The target, a DUF4398 domain-containing protein from a Bdellovibrionales bacterium (possibly one domain of it): MVALGLWGCASSPPVAEYAIARTALESAREKEAARYASGYWHRAEEYYRKGEKAFQDSDFNGARGYFERARIFAEKAENSTRLKLFQTGEGIP

The starting binder, a nanobody of 119 residues: QVQLQESGGGLVQAGGSLRLSCAASGIKGVLAILAWYRQTPGKQRERIAIILINGLKNYVDSVKGRFTISRDDAKNTMYLQMNSLIPEDTAVYYCNLFQLYDGVSGDFWGRGTQVTVSS

The predicted pose of the binder on its target:
């Protein structure tokens, strides 16, 4: 008998992780991170798309991990962009 | 305050259709994930459909191909189109909202609407 499988709560949908990742990608996109930090941006997009696919496939634990990685790379993309614009004077009004 | 109100439930013959609505009020912004749950007597509440902000959807196997979740953000309303109904679909149906706004998260529920499918 496997009592652990009866919890069901281990497979709850990753709604918070999705919302946070989406916000992070939108913020990075608004700063033009696809232009100035393309490597980090494309990694963020890739993980976000993998999260969406996992969500559709009911792999909620996988989707959670992918959305967390998407958030991390979106934040790296935004930070890298902000530093580049500061160094060139383009991000300073 | 956030309030959710289901409507559209009722009695329907097997093979028939119903469309449930969930109207939300008291919401600031549109950062919302919406879901339908149902509960039959003696069983735990089951999530049957979920829709993300971008319209991406997930269904449990028992309703795939028969039920369609959708959203109208202009009206703050979610829908569940239920086709090819069977007696096993008889349950109280609840709408659910997860909202993340301004650093505050909330999980909100409607009062439920009864769907009864006769054979």
């Amino acid at each position: 008998m496997v009592a652990l499988g009866l919890w069901g709560c281990a497979s709850s949908p990753p709604v918070a992780e999705y919302a946070i990742a989406r916000t992070a990608l939108e913020s990075a996109r608004e700063k033009e991170a696809a232009r100035y930090a393309s490597g980090y941006w494309h990694r963020a997009e890739e993980y976000y798309r993998k999260g969406e696919k996992a969500f559709q496939d009911s792999d909620f634990n996988g989707a959670r991990g992918y959305f967390e990685r998407a958030r991390i790379f979106a934040e790296k993309a935004e930070n890298s962009t902000r530093l580049k614009l500061f160094q060139t004077g383009e991000g300073i009004p | 305050q956030v309030q959710l109100q289901e409507s559209g439930g009722g009695l329907v013959q097997a093979g028939g259709s119903l469309r449930l609505s969930c109207a939300a009020s008291g919401i600031k912004g549109v950062l919302a994930i919406l879901a339908w749950y149902r509960q039959t007597p003696g069983k735990q509440r089951e999530r049957i459909a979920i829709i993300l902000i971008n319209g991406l959807k997930n269904y449990v196997d028992s309703v795939k191909g028969r039920f369609t979740i959708s959203r109208d953000d202009a009206k703050n309303t979610m829908y569940l189109q239920m086709n090819s109904l069977i007696p096993e679909d008889t349950a109280v149906y609840y709408c659910n909202l997860f909202q993340l706004y301004d650093g505050v998260s909330g999980d909100f529920w409607g009062r439920g609407t009864q769907v009864t499918v006769s054979s």

The site was largely helical. The target's V15, A16, Y18, A19 and R22 formed one stretch, and E52, F55, Q56 and F60 another, with P13 and S58 in loops. The nanobody met this surface with all three CDR loops and the framework residue R47. Numbering runs sequentially along each chain and follows no antibody scheme.

All structures and effects on binding were computed with a model, and none was measured. Each step altered the incumbent, the best design up to that point, and was judged against it.

The first step swapped K to T at position 57 in CDR2, where the lysine only grazed the target's F55 and Q56. Predicted affinity was higher, and T57 was kept. Threonine made the same marginal contacts, so the interface offered no explanation for the gain.

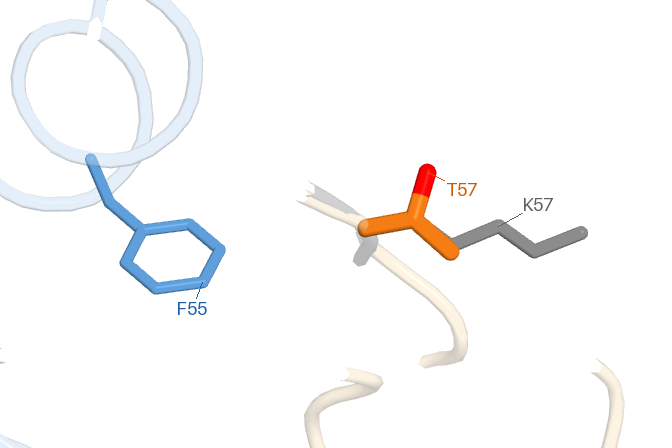
K to T at position 57 beside the target's F55, with the old side chain gray, the new one orange and target residues blue. Here and below, any dashes link polar atoms that lie close in one sampled model; the description keeps to bonds found in a majority of the models.

Next came L to Y at position 100 in CDR3, whose leucine rested on the target's A19. The swap was predicted to boost binding and joined the incumbent. Tyrosine lay across A19, I20 and T23, while the binder's L31 picked up the target's R22. The broad ring probably covered more of this mostly nonpolar helix face than leucine could.

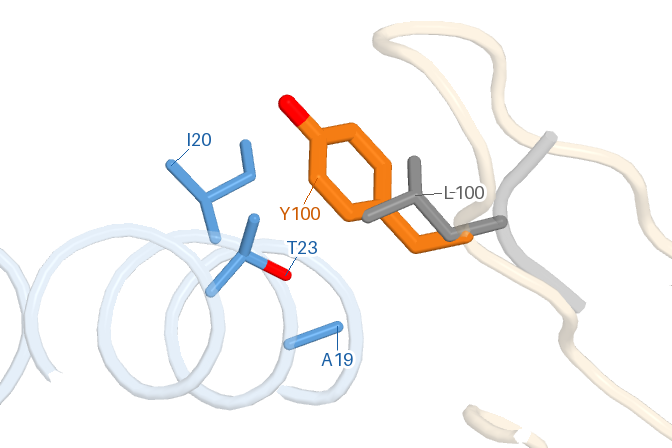
L to Y at position 100, with the target's A19, I20 and T23.

G to D at position 55 placed an acid in CDR2, at a residue with no lasting hold on the target. The design ranked about level, and glycine stayed. Aspartate found no partner either, which probably explained the indifference.

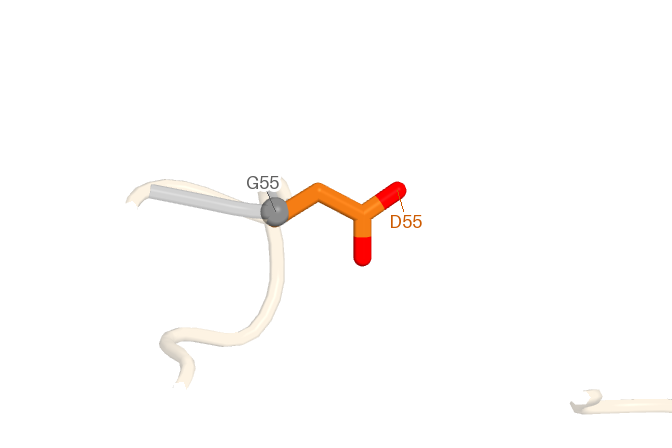
G to D at position 55, with no target residue near enough to draw.

Y to R at position 100 replaced the ring that spanned the target's A19, I20 and T23. Predicted affinity was far lower, and tyrosine was retained. Arginine still reached A19 and I20 but missed T23, and the binder's L31 parted from the target's R22. A flexible, charged chain seemed a poor substitute for a flat ring on a patch with no acid to pair with.

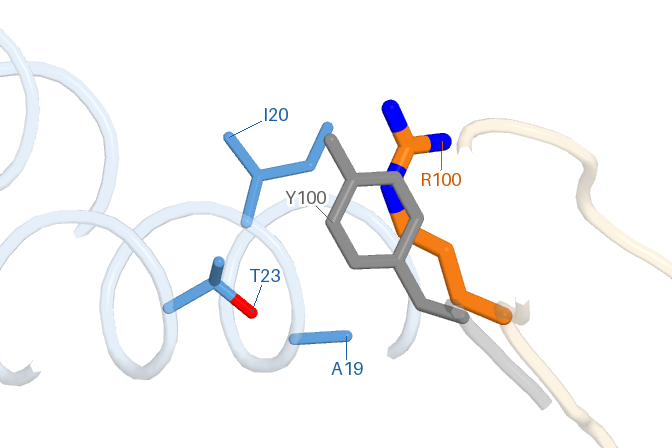
Y to R at position 100, with the target's A19, I20 and T23.

The following step tried L to R at position 56 in CDR2, where leucine leaned against the target's E52 and Q56. The variant was much less likely to bind, by the model, and was discarded. It could not be placed reliably on the target, so its contacts were unknown. Arginine might have been expected to pair with E52, but its length or charge apparently did not suit this spot.

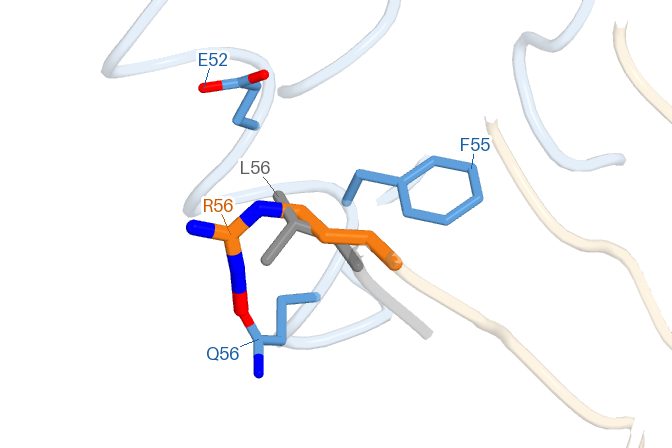
L to R at position 56, with the target's E52, F55 and Q56.

Two swaps then came together, L to V at position 56 and Q to R at position 99. The leucine touched the target's E52 and Q56, whereas the CDR3 glutamine had no regular partner. Predicted binding was essentially unchanged, and neither swap was adopted. Valine kept E52 but not Q56, R99 stayed unengaged, and the binder's L31 lost the target's R22. A smaller nonpolar residue thus appeared tolerable at 56, at least alongside R99.

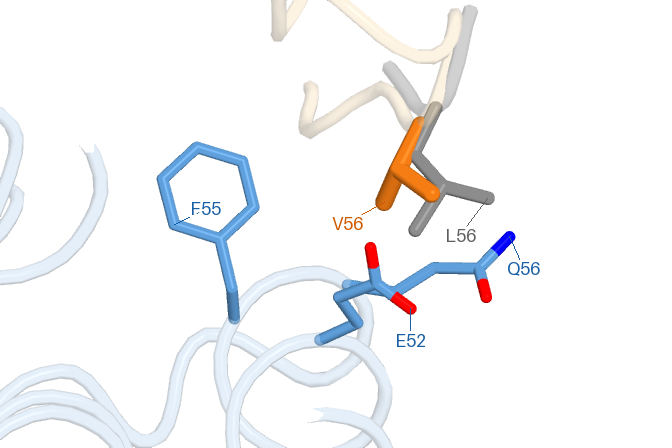
L to V at position 56, with the target's E52, F55 and Q56.

I to V at position 33 was paired with D to R at position 102. The CDR1 isoleucine sat against the target's V15 and Y18, and the CDR3 aspartate had no persistent contact. The pair outperformed the incumbent in silico, and both were carried forward. Valine held the same neighbors, R102 remained free, and the binder's L31 let go of the target's R22. These contacts did not explain the gain, which could not be assigned to either swap alone.

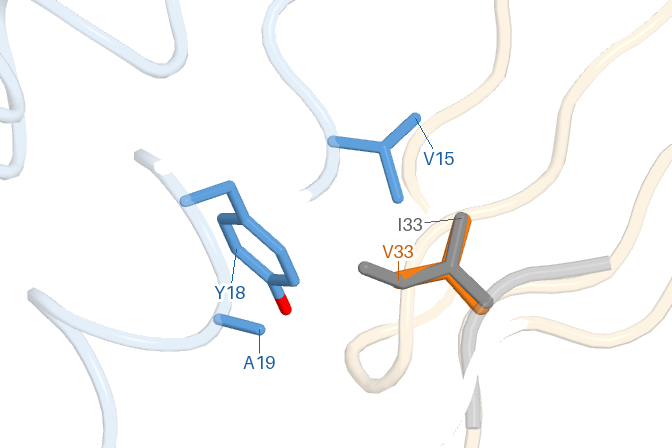
I to V at position 33, with the target's V15, Y18 and A19.

N to V at position 54 altered a CDR2 residue that formed a hydrogen bond with the target's E52. The design ranked worse and was set aside. Valine merely brushed Y18, R22 and E52, although the binder's L56 gained contact with the target's F55. The likely cost was the hydrogen bond, since an amide can donate one to a carboxylate and a hydrocarbon cannot.

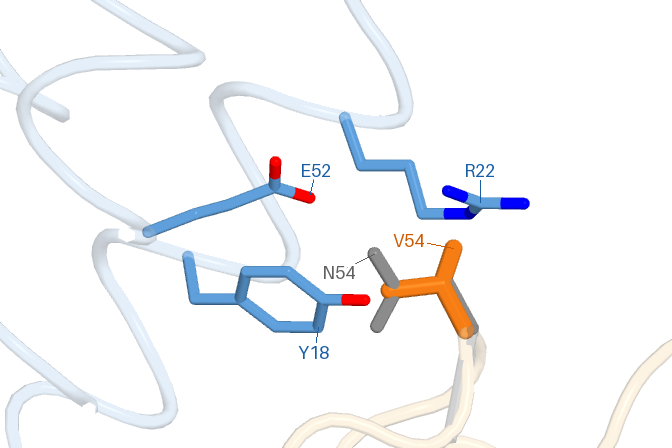
N to V at position 54, with the target's Y18, R22 and E52.

Another step combined I to L at position 53 with T to Y at position 57. The isoleucine lay against the target's Y18 and R22, with a backbone hydrogen bond to Y18, while the threonine skimmed F55 and Q56. Together the swaps were predicted to diminish binding, and both were dropped. L53 preserved the hydrogen bond and the R22 contact but no longer nestled against Y18, and Y57 remained peripheral. Leucine's different branching may have loosened the fit, though the tyrosine could also have contributed.

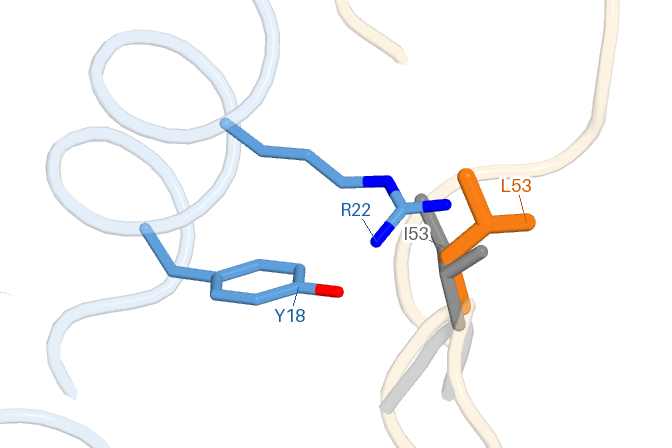
I to L at position 53, with the target's Y18 and R22.

T to V at position 57 was then made with N to F at position 58. The threonine was marginal to the target's F55 and Q56. The asparagine lay against the target's F55 and F60 and formed hydrogen bonds to the F55 backbone and to S58. This design underperformed badly in silico, and the incumbent stood. F58 touched the target's P13, F55 and F60 without either hydrogen bond, V57 only grazed F55, and the binder's I50 shifted from F55 to V15. Aromatic contact probably could not replace the polar anchoring, although the swaps were not tested separately.

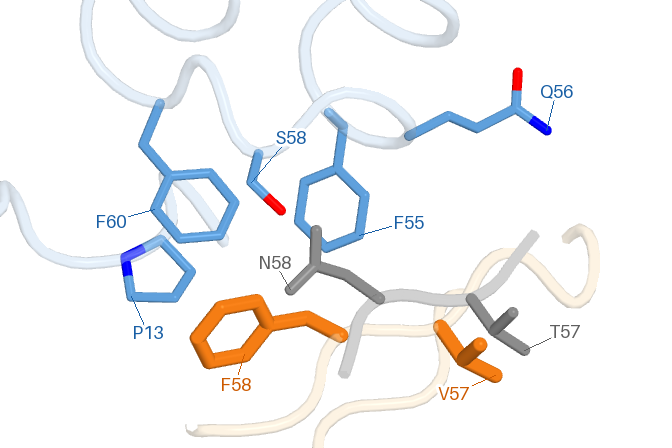
N to F at position 58 and T to V at position 57, with the target's P13, F55, Q56, S58 and F60.

N to F at position 54 put a ring in place of the amide bonded to the target's E52. Predicted affinity was lower, so asparagine remained. Phenylalanine settled against the target's R22, and the binder's L56 again gained the target's F55. Small and large nonpolar residues had now both cost predicted affinity here, pointing to the missing hydrogen bond as the common cause.

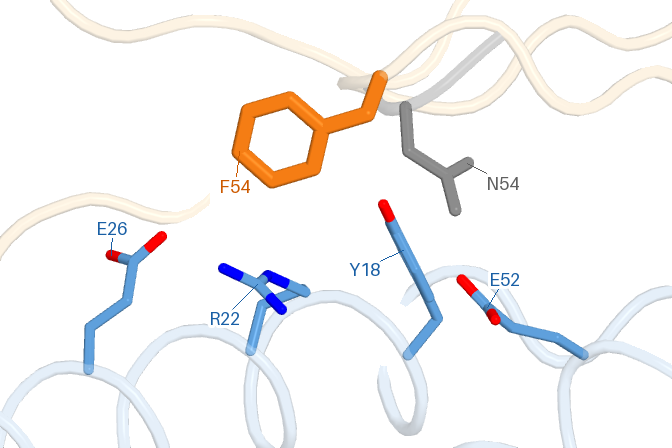
N to F at position 54, with the target's Y18, R22, E26 and E52.

L to M at position 34 changed a CDR1 residue that lay outside the interface. The model saw little difference, and leucine was left in place. Methionine likewise did not engage the target and was presumably a conservative replacement within the nanobody.

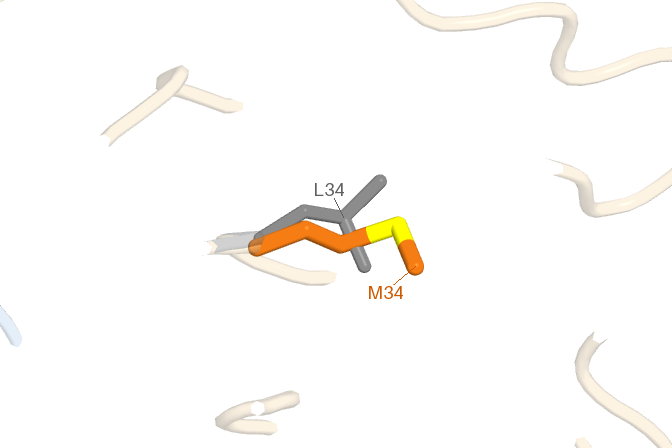
L to M at position 34, with no target residue close enough to show.

Y to K at position 100 revisited the tyrosine over the target's A19, I20 and T23. The swap was predicted to diminish binding sharply and was not kept. Like arginine, lysine contacted A19 and I20 but not T23. Both had length, which suggested that the patch rewarded a broad, uncharged surface more than reach.

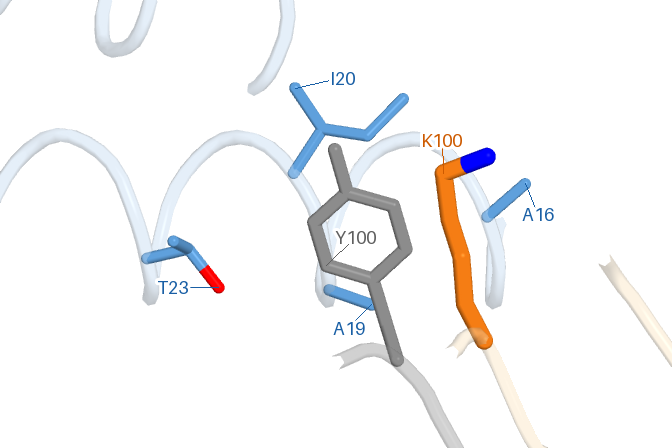
Y to K at position 100, with the target's A16, A19, I20 and T23.

L to I at position 56 was combined with Y to L at position 100. The outgoing leucine touched the target's E52 and Q56, and the tyrosine covered A19, I20 and T23. The result ranked worse and was passed over. I56 kept both neighbors, whereas L100 held A19 and I20 without T23. Because the earlier move from leucine to tyrosine had helped on its own, its reversal was the likelier cause.

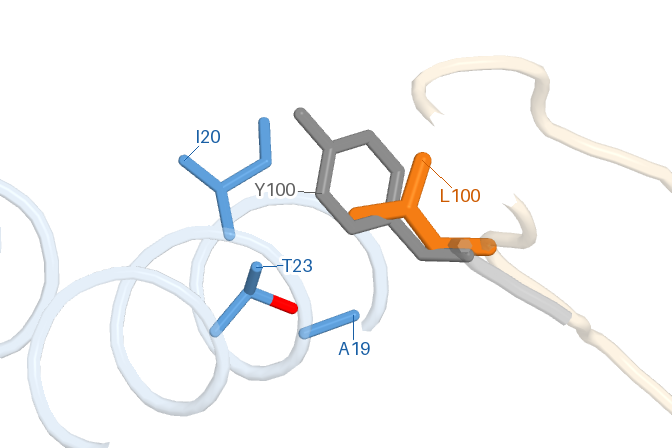
Y to L at position 100, with the target's A19, I20 and T23.

G to S at position 106 added a small side chain to a part of CDR3 with no stable target contact. Predicted affinity held about steady, and the incumbent was unchanged. Serine also stayed clear of the target and probably had little to gain or disturb.

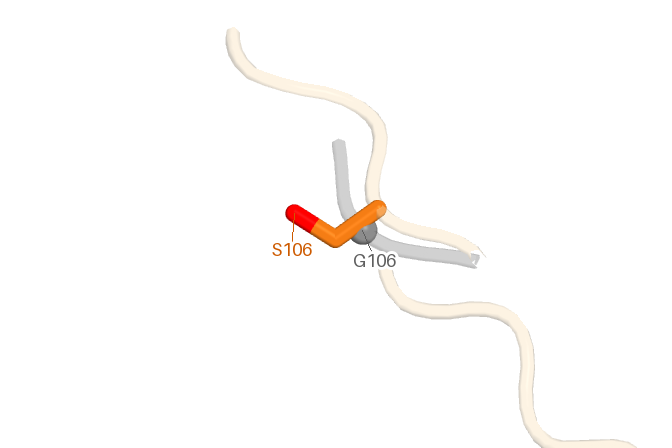
G to S at position 106, with no target residue within drawing range.

V to S at position 33 came with N to G at position 58. The valine touched the target's V15 and Y18, while the asparagine contacted F60 and formed hydrogen bonds with the F55 backbone and S58. By the model, this variant was far less likely to bind, and it was abandoned. No dependable binding geometry emerged. Giving up a nonpolar contact and a polar anchor together plausibly undid the interface, but their shares could not be separated.

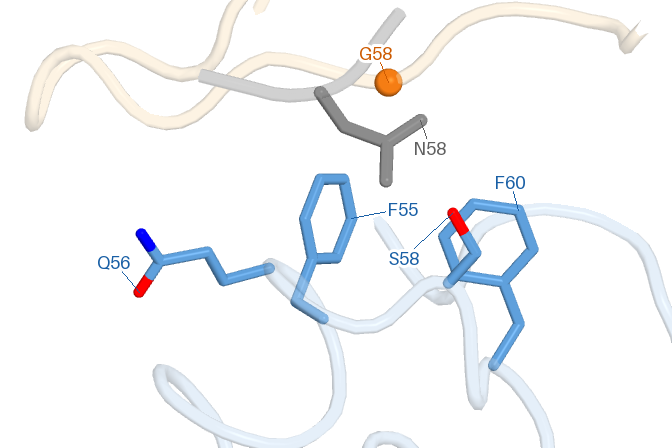
N to G at position 58, with the target's F55, Q56, S58 and F60.

L to I at position 52 was made alongside Y to E at position 100. The CDR2 leucine lay against the target's Y18 and F55, and the tyrosine against A19, I20 and T23. The design ranked far worse, and neither swap survived. I52 retained its neighbors, but E100 made only glancing contact with A19. The binder's I53 also lost its hydrogen bond and packing with the target's Y18, while L56 gained the target's F55. A carboxylate over a mostly nonpolar patch was a likely liability, though I52 may have unsettled CDR2.

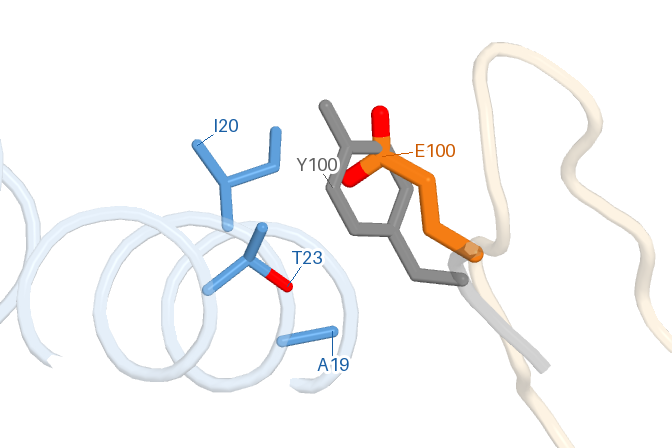
Y to E at position 100, with the target's A19, I20 and T23.

The best design overall carried I to V at position 33, K to T at position 57, L to Y at position 100 and D to R at position 102. It ranked far better than the start, and its interface was predicted with confidence.

Its sequence: QVQLQESGGGLVQAGGSLRLSCAASGIKGVLAVLAWYRQTPGKQRERIAIILINGLTNYVDSVKGRFTISRDDAKNTMYLQMNSLIPEDTAVYYCNLFQYYRGVSGDFWGRGTQVTVSS

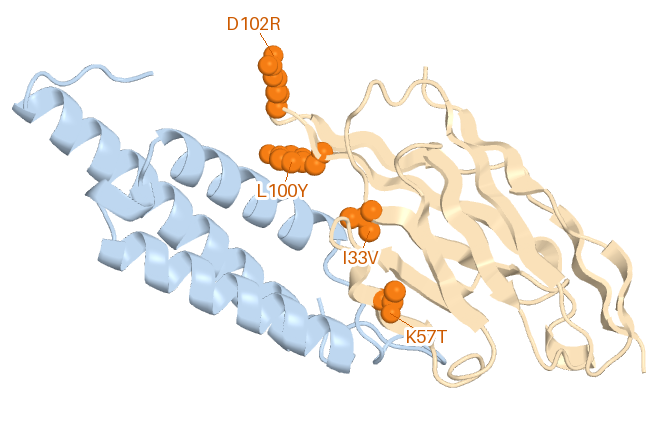
The whole final complex, with the target pale blue, the binder pale orange and side chains that differ from the start as orange spheres.

For this target, the predictions favored a nonpolar contact surface secured by well-placed amides. The binder's Y100 supplied a broad ring over the target's A19, I20 and T23, with the binder's F98 beside it on V15, A16 and A19. Aliphatic residues at binder positions 33, 50, 52 and 53 met the target's P13, V15, Y18 and F55, and framework R47 lay against P13 and F60, although 47, 50 and 98 were never varied. Asparagine was preferred at binder position 54, for the target's E52, and apparently at 58, for the target's F55 backbone and S58. Binder position 56 suited a modest nonpolar side chain. T57 and the pairing of V33 with R102 were favored for reasons the contacts did not reveal, while single swaps outside the interface, at 34, 55 and 106, mattered little. The predictions argued against charge at 100, arginine at 56, and trading either asparagine for a side chain unable to form its hydrogen bonds.